The target is the MPN domain of the UPF0758 protein PCC7424_2073 from Gloeothece citriformis.

Target sequence: VEINDPVSAVAALSHDLMWQNQERFAIVLLNVKNQIIGTKLISIGTATETLVHPREIFREVLKQGATKLIIGHNHPSGNVAPSQEDIDLTEQLLKAATFLNFPLLDHLILGNGNHQSLRTVTDL

Starting nanobody, numbered sequentially along the chain: QVQLVESGGGLVQPRGSLRLSCAASGFVSDILIISWYRQAPGKEREMVSTIGSFIDKTNYSDSVKGRFTISRDNAKNTVYLHMNSLKPEDTAVYYCNAVADRGSPWGQGTQVTVSS

Here is the predicted structure of the unmutated complex.
Amino acid sequence: VEINDPVSAVAALSHDLMWQNQERFAIVLLNVKNQIIGTKLISIGTATETLVHPREIFREVLKQGATKLIIGHNHPSGNVAPSQEDIDLTEQLLKAATFLNFPLLDHLILGNGNHQSLRTVTDL
Amino acid sequence: QVQLVESGGGLVQPRGSLRLSCAASGFVSDILIISWYRQAPGKEREMVSTIGSFIDKTNYSDSVKGRFTISRDNAKNTVYLHMNSLKPEDTAVYYCNAVADRGSPWGQGTQVTVSS
């Protein structure tokens, strides 16, 4: 499956995220042709206390030989508006991705059939 | 959780040298990268240099390339910024920052002043 736009990215993340009662954080690993080579659930937590796992994320990227990354999490309420914590997390992960010369293509928030891209409110 | 403490700042003459230290403690195995940033009065904080904790890679801003060197000592959990050929425009508070699994802490900062 090839990722060409936010809708295809949402589809790839929805199995792990869209309808969940707890906040979850997941990644989609891509090759150079934007084909999915893996998806992985990284964490399950509370809405405001989900731990950021940058080292685990980038370890998995390297392990799988991925060249690009999409990240996502859900808001169980269905309100997909980004919090400041979501923005801050995205900026931290982008620092690491930029250092590693590894494109972070988007961070998507999913919930109850809705989605929001953080590209409009961050430096992505 | 990771804590970072900077040291080594001071007053130095132009074209002088200085070594800053960023000592990490706590859950240091969680660290992915450590960066030096600086903030001059009235300016935004800007990236200076970054080093990987388990990847042998460094990055530098254009303004410091060839003058500054970042290095690490894993036995001491310390990252160094070796600053050479210092200029008055290098005057700033220098901060270290980590991207780590349990947060992205900042140190308290250390003042570097290059006299004109």

All structures and binding outcomes described here were predicted by a model rather than measured.

## Trial 1: I33V and S104E

The first mutations, I33V in CDR1 and S104E in CDR3, came out behind the starting design in the prediction. The binder's I33 had rested against target A96 and F99, and its S104 against target Q92. The variant could not be placed with confidence. Trimming a hydrophobic contact and adding a charge beside the same target helix are both possible causes. The starting design remained the incumbent.

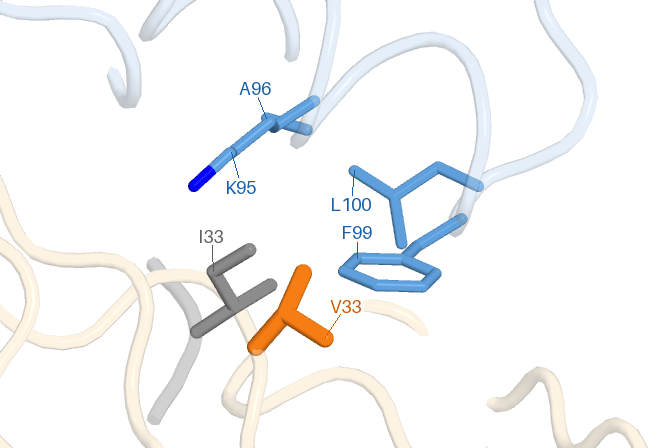
I33V near target K95, A96, F99 and L100, with the old side chain in gray, the new one in orange and the target's residues in blue. In every panel, a dashed line is a polar contact in that particular model; the text goes by what most predictions agree on, which may be fewer bonds.

## Trial 2: G52D and R102M

Pairing G52D in CDR2 with R102M in CDR3 was disfavored by the calculation. Binder G52 had only grazed target F99, and R102 had no consistent partner. No reliable binding mode emerged. A carboxylate may be unwelcome beside that aromatic ring, but such sparse contacts explain little.

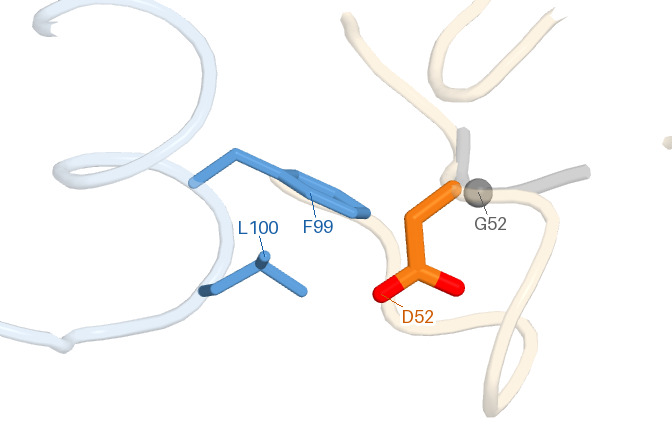
G52D overlaid on the earlier pose, beside target F99 and L100.

## Trial 3: F54D and V99D

F54D in CDR2 and V99D in CDR3 were together predicted to impair binding. The binder's F54 had leaned on target R55, and its V99 on target P54. With aspartate at both positions, the nanobody's placement became uncertain. Burying a charge where a nonpolar group sat can be costly, though the pair does not show which position objected.

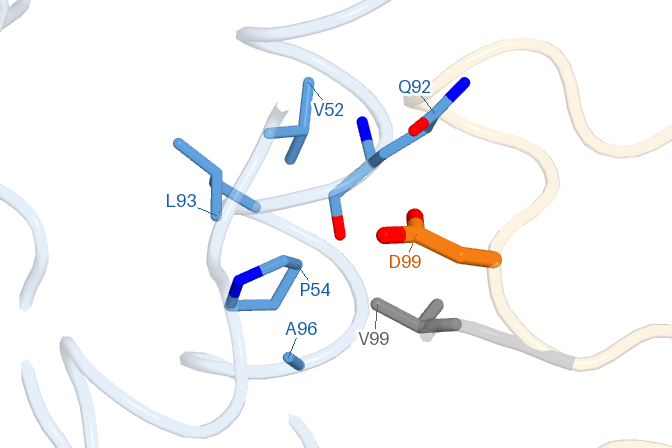
V99D overlaid on the earlier pose, among target V52, P54, Q92, L93 and A96.

## Trial 4: I31E and I51V

With I31E in CDR1 and I51V in CDR2, the design scored below the incumbent. Both isoleucines had been marginal to the interface, I31 brushing target R55 and I51 brushing target F99, yet the variant had no dependable pose. The contacts do not account for this; an effect on the binder's own loops is one possibility.

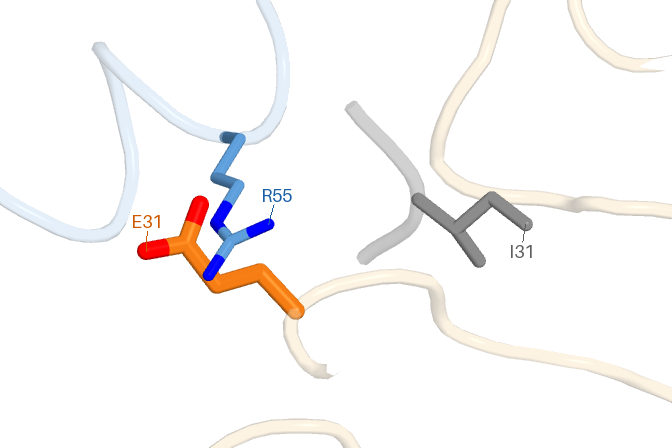
I31E overlaid on the earlier pose, next to target R55.

## Trial 5: S29N and N59V

S29N in CDR1 and N59V in CDR2 came out ahead in the prediction, and both were carried forward. Binder position 29 kept a backbone hydrogen bond to target R55, while position 59 stayed against target F99. Valine plausibly suits that ring better than a polar amide does, although neither mutation was tested alone.

Elsewhere, binder K57 gained a hydrogen bond to the backbone of target F99, and binder D101 formed a salt bridge with target R55. Binder I33 lost its contact with target A96.

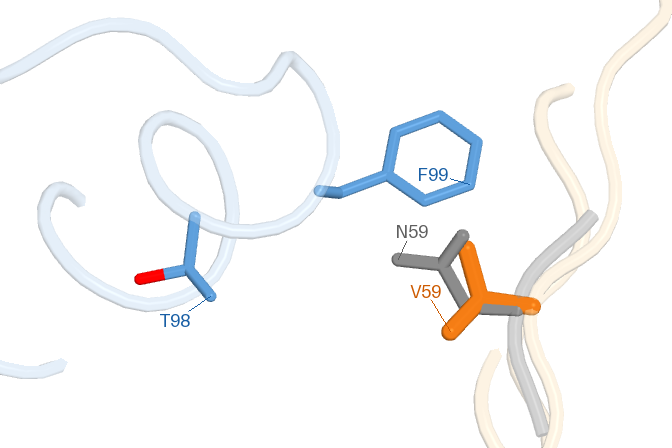
N59V beside target T98 and F99.

## Trial 6: F54D and D101F

With F54D in CDR2 and D101F in CDR3, the modelled interface improved greatly, and this variant became the incumbent. Binder D101 had sat against target H53, P54 and R55, with a hydrogen bond and a salt bridge to the arginine. F101 gave up those polar bonds and reached into a hydrophobic pocket lined by target F25, I42, I44, P54, I57, I71 and L89, a natural home for a phenyl ring.

Binder F54 had by now only skimmed target R55, whereas D54 lay against both R55 and R59 of the target and formed a salt bridge with R59. The pose shifted: binder L32 met target P54 as V99 left it, and binder N29 touched target H53 and bonded backbone to backbone with R55.

Both new side chains appear well matched to their surroundings. Since F54D also featured in the disfavored trial 3, its value may depend on the rest of the design, or may have been masked there by V99D.

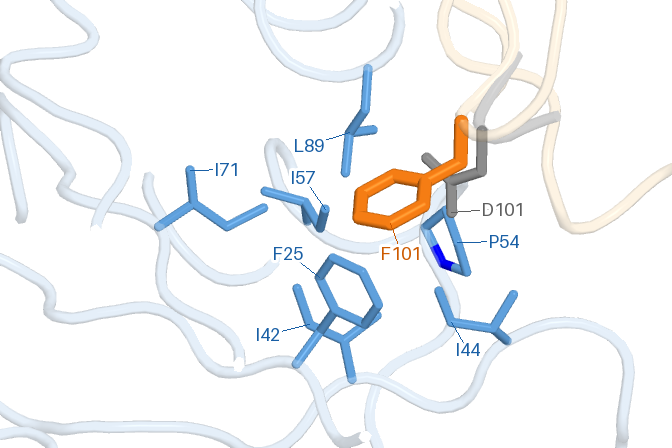
D101F among target F25, I42, I44, P54, I57, I71 and L89, with the old binder overlaid on the new pose.

## Trial 7: I33N and R102K

The combination of I33N and R102K scored far below the incumbent. Binder I33 had covered target A96 and F99 in the shifted pose, and R102 had lain along target I44. The variant found no convincing placement. Lysine preserves the charge at 102, so a polar amide on the hydrophobic patch at 33 seems the likelier cause.

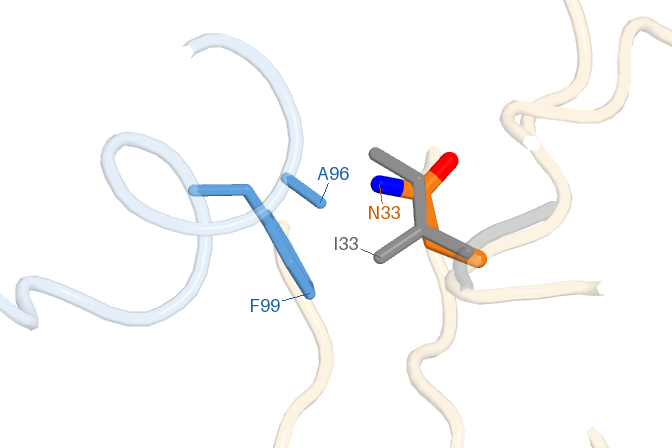
I33N overlaid on the earlier pose, facing target A96 and F99.

## Trial 8: N29S and F101D

N29S and F101D, both returns to starting residues, were strongly disfavored by the calculation. Binder D101 left the pocket for target H53 and R55, while S29 retained only a backbone hydrogen bond to R55. The pose moved, and binder L32 and I33 both lost target A96. New polar bonds, including a salt bridge from binder D54 to target R55, apparently could not make up for the lost hydrophobic burial.

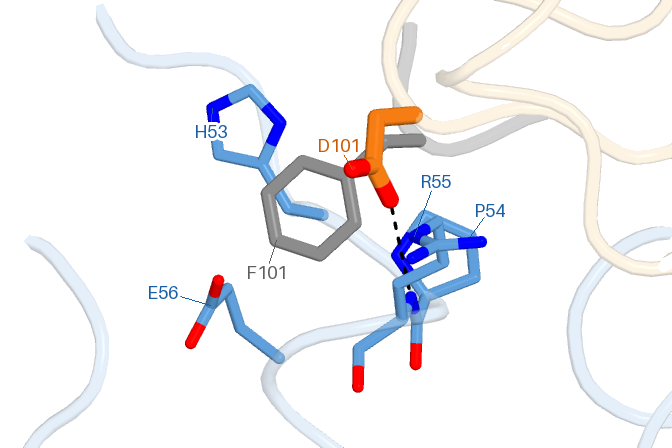
F101D near target H53, P54, R55 and E56, with the old binder overlaid on the new pose.

## Trial 9: V28E and F101Y

V28E in CDR1 and F101Y in CDR3 were predicted to impair binding severely. Binder V28 had made only glancing contact with target R55, while F101 had filled the pocket. The new complex could not be modelled confidently. Tyrosine adds just a hydroxyl, but a nonpolar cavity offers that group little to bond with. The added charge at 28 may also have contributed.

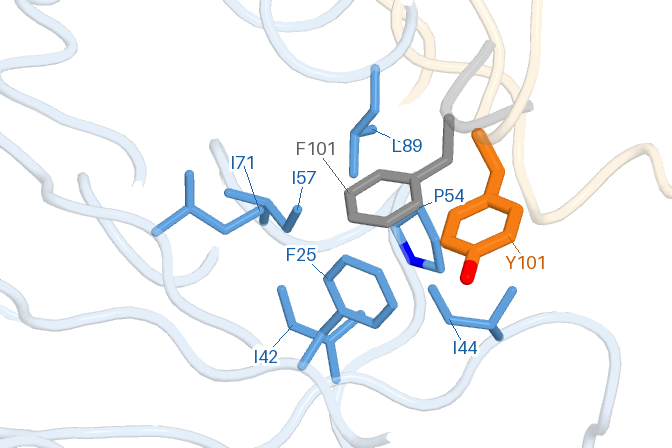
F101Y overlaid on the earlier pose, among target F25, I42, I44, P54, I57, I71 and L89.

## Trial 10: I33D and V99P

A variant carrying I33D and V99P came out far behind in the prediction. Both binder positions had gripped one target helix, I33 at A96 and F99, and V99 at Q92 and K95. No trustworthy pose remained. Aspartate would put a charge on a nonpolar surface, and proline could distort the CDR3 backbone; either might suffice.

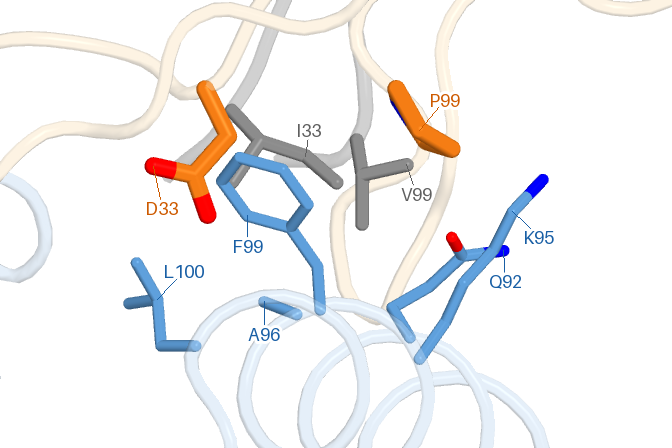
I33D and V99P overlaid on the earlier pose, along target Q92, K95, A96, F99 and L100.

## Trial 11: I55V and V59I

With I55V and V59I, both in CDR2, the modelled interface deteriorated sharply. Binder I55 had spanned target F58 and R59, but the shorter valine reached only F58. Binder I59 still met target F99.

The pose shifted, and binder D54 switched its salt bridge from target R59 to R55. Binder N29 lost its backbone pairing with target R55, and binder K57 lost target L100. Small changes in bulk seem to have been enough to reseat the nanobody.

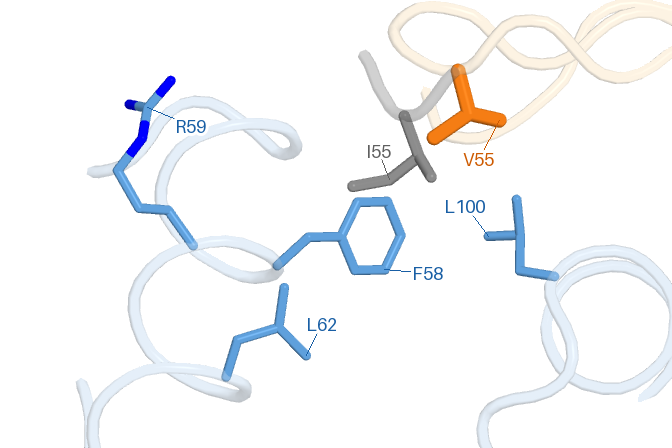
I55V beside target F58, R59, L62 and L100.

## Trial 12: I51L and V59L

The CDR2 mutations I51L and V59L scored far below the incumbent. Locally, little changed: binder position 51 still grazed target F99, and position 59 still pressed on it. Yet the pose moved much as in trial 11, with the same losses at binder N29, D54 and K57. Both trials enlarged V59, which suggests limited room there, though neither isolated that change.

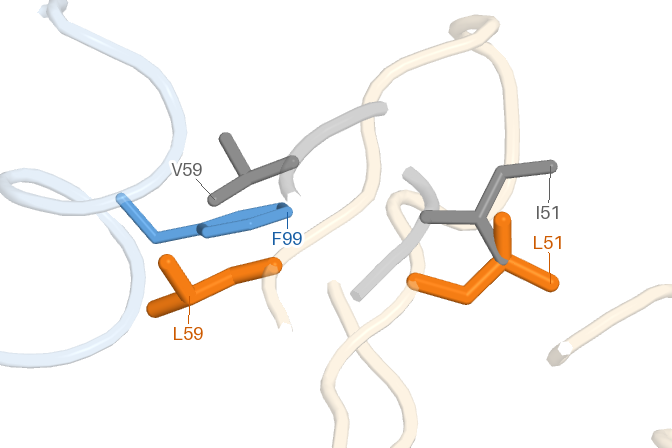
V59L and I51L around target F99.

## Trial 13: I31T and I33P

I31T and I33P, both in CDR1, were heavily disfavored by the calculation. Binder I31 had scarcely reached target R55, whereas I33 had sat on target A96 and F99. The variant's position on the target was unresolved. Proline shortens the side chain's reach and removes a backbone hydrogen bond donor, so it may have disturbed both the contact and the local fold.

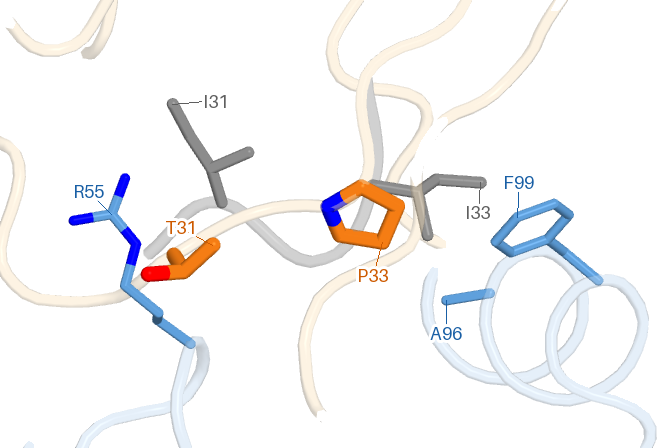
I33P and I31T overlaid on the earlier pose, near target R55, A96 and F99.

## Trial 14: D54Q and F101Y

Together, D54Q and F101Y were predicted to impair binding greatly. In a shifted pose, binder Q54 touched target P54 and F58 and hydrogen bonded to R55, but the salt bridge to target R59 was gone. Binder Y101 kept target I42, P54 and I57 while losing close contact with F25, I44, I71 and L89. As in trial 9, the hydroxyl may fit the pocket poorly, though here its cost cannot be separated from that of the lost charge.

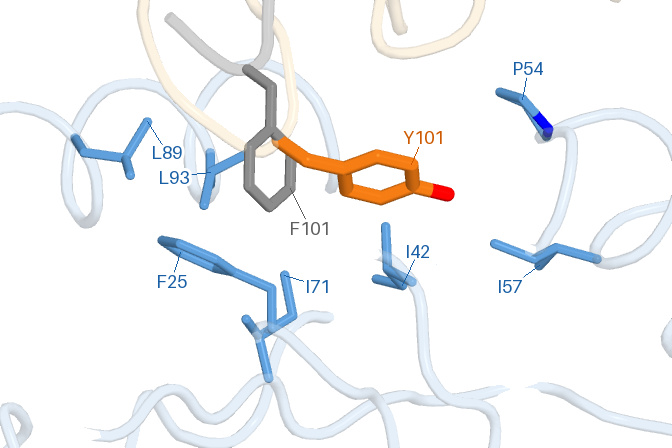
F101Y among target F25, I42, P54, I57, I71, L89 and L93.

## Trial 15: D30P and G103A

D30P in CDR1 with G103A in CDR3 fell far behind in the prediction. Binder D30 had lightly touched target G45 and P54, and G103 had just reached target Q92. No clear binding mode survived. These faint contacts hardly explain so large an effect, but both mutations restrict the backbone and may have excluded the loop shapes needed.

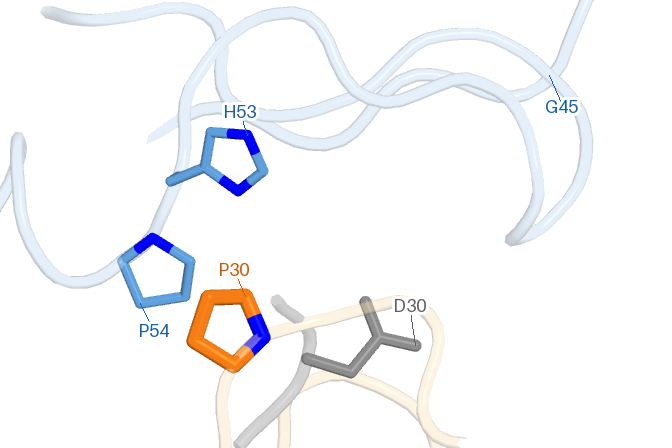
D30P near target G45, H53 and P54.

## Trial 16: V99I and F101D

After the CDR3 mutations V99I and F101D, the modelled interface deteriorated markedly. Binder I99 kept target Q92 but exchanged K95 for P54, and binder D101 again settled against target H53, P54 and R55. As the pose shifted, binder N29 lost its backbone pairing with R55. The echo of trial 8 points to the vacated pocket as the probable common cause.

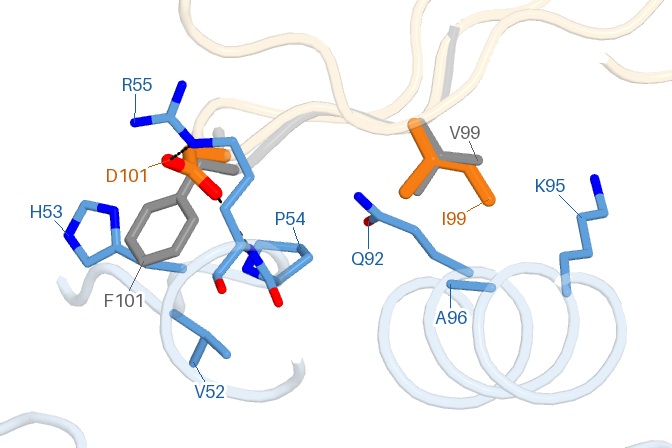
F101D and V99I near target H53, P54, R55, Q92 and K95, with the old binder overlaid on the new pose.

## Trial 17: T50V and V59T

T50V and V59T in CDR2 scored below the incumbent. Both positions stayed in contact with target F99, and binder F27 picked up target A47, T48 and E49. However, binder N29, D54 and K57 suffered the same losses as in trials 11 and 12. Threonine and valine are similar in shape, so the location of the hydroxyl around F99 may matter.

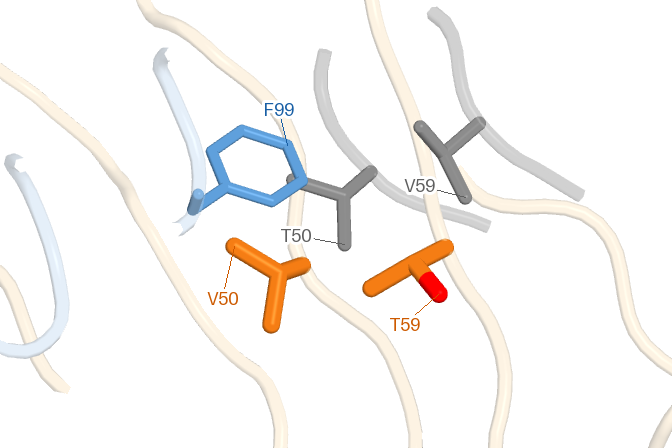
T50V and V59T around target F99.

## Trial 18: N29G and I33L

The CDR1 mutations N29G and I33L were favored by the calculation, and both passed into the incumbent. Binder G29 kept the backbone pairing with target R55, while giving up asparagine's additional hydrogen bond to R55 and its contact with target H53. Binder L33 covered target A96 and F99 as isoleucine had. Elsewhere, binder F101 lost target I42, and R102 lost target I44.

The contacts do not explain the gain. Glycine may ease the backbone geometry, or leucine may sit more comfortably on the helix.

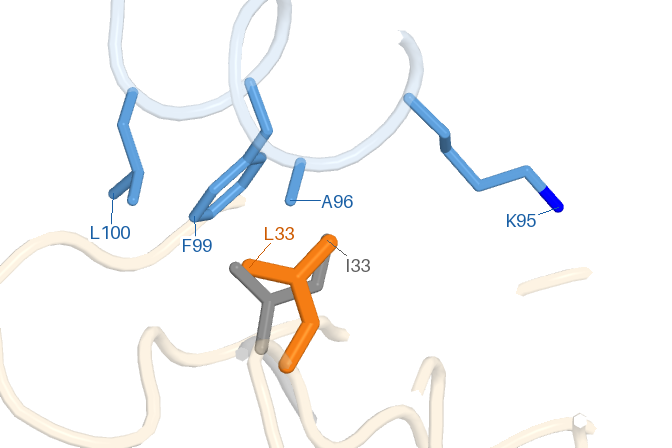
I33L facing target K95, A96, F99 and L100.

## Trial 19: F27S and K57M

F27S in CDR1 and K57M in CDR2 came out far behind the incumbent in the prediction. Binder F27 had rested on target G45 and T46. Binder K57 had lain across target F99 and L100, hydrogen bonding to the F99 backbone. The variant could not be positioned reliably. Serine lacks the ring's broad surface and methionine lacks lysine's amine, so either loss could be responsible.

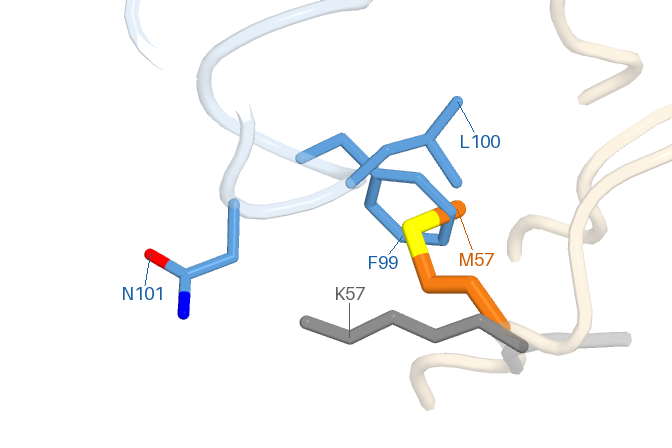
K57M overlaid on the earlier pose, beside target F99, L100 and N101.

## What this target wants

The best design was that of trial 18, which differed from the start by S29G, I33L, F54D, N59V and D101F. It scored far above the starting nanobody, and its interface was predicted with confidence.

Final sequence: QVQLVESGGGLVQPRGSLRLSCAASGFVGDILLISWYRQAPGKEREMVSTIGSDIDKTVYSDSVKGRFTISRDNAKNTVYLHMNSLKPEDTAVYYCNAVAFRGSPWGQGTQVTVSS

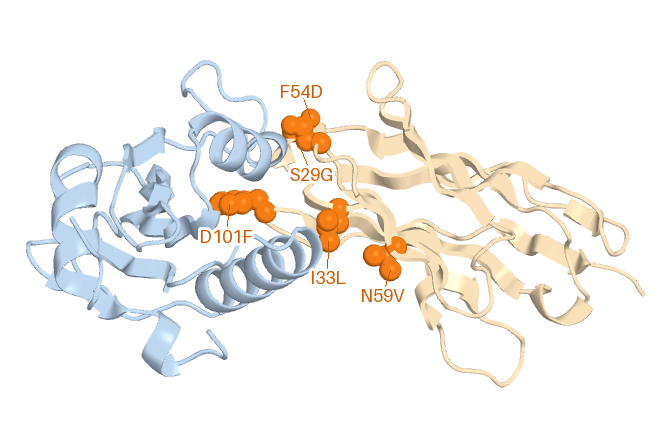
The final complex, with the target in pale blue, the binder in pale orange and the side chains that differ from the start as orange spheres.

Because mutations came in pairs, preferences at single positions are inferences. Most clearly, the predictions favor phenylalanine at binder position 101, buried among target F25, I44, P54, I57, I71 and L89. They also favor nonpolar cover for the target helix bearing A96 and F99: leucine or isoleucine at binder position 33 and a compact valine at 59, supported by binder L32, T50, K57 and V99.

Along the target helix bearing R55 and R59, the favored arrangement has aspartate at binder position 54 for the salt bridge to R59, with isoleucine at 55 spanning target F58 and R59. Binder position 29 bonds to target R55 through its backbone and appears to need no side chain.

The predictions argue against aspartate or tyrosine at binder position 101, against polar residues, proline or a shorter side chain at 33, and against extra bulk or polarity at 59. They also discourage prolines in the contacting loops, and any change that trades hydrophobic burial for additional polar bonds.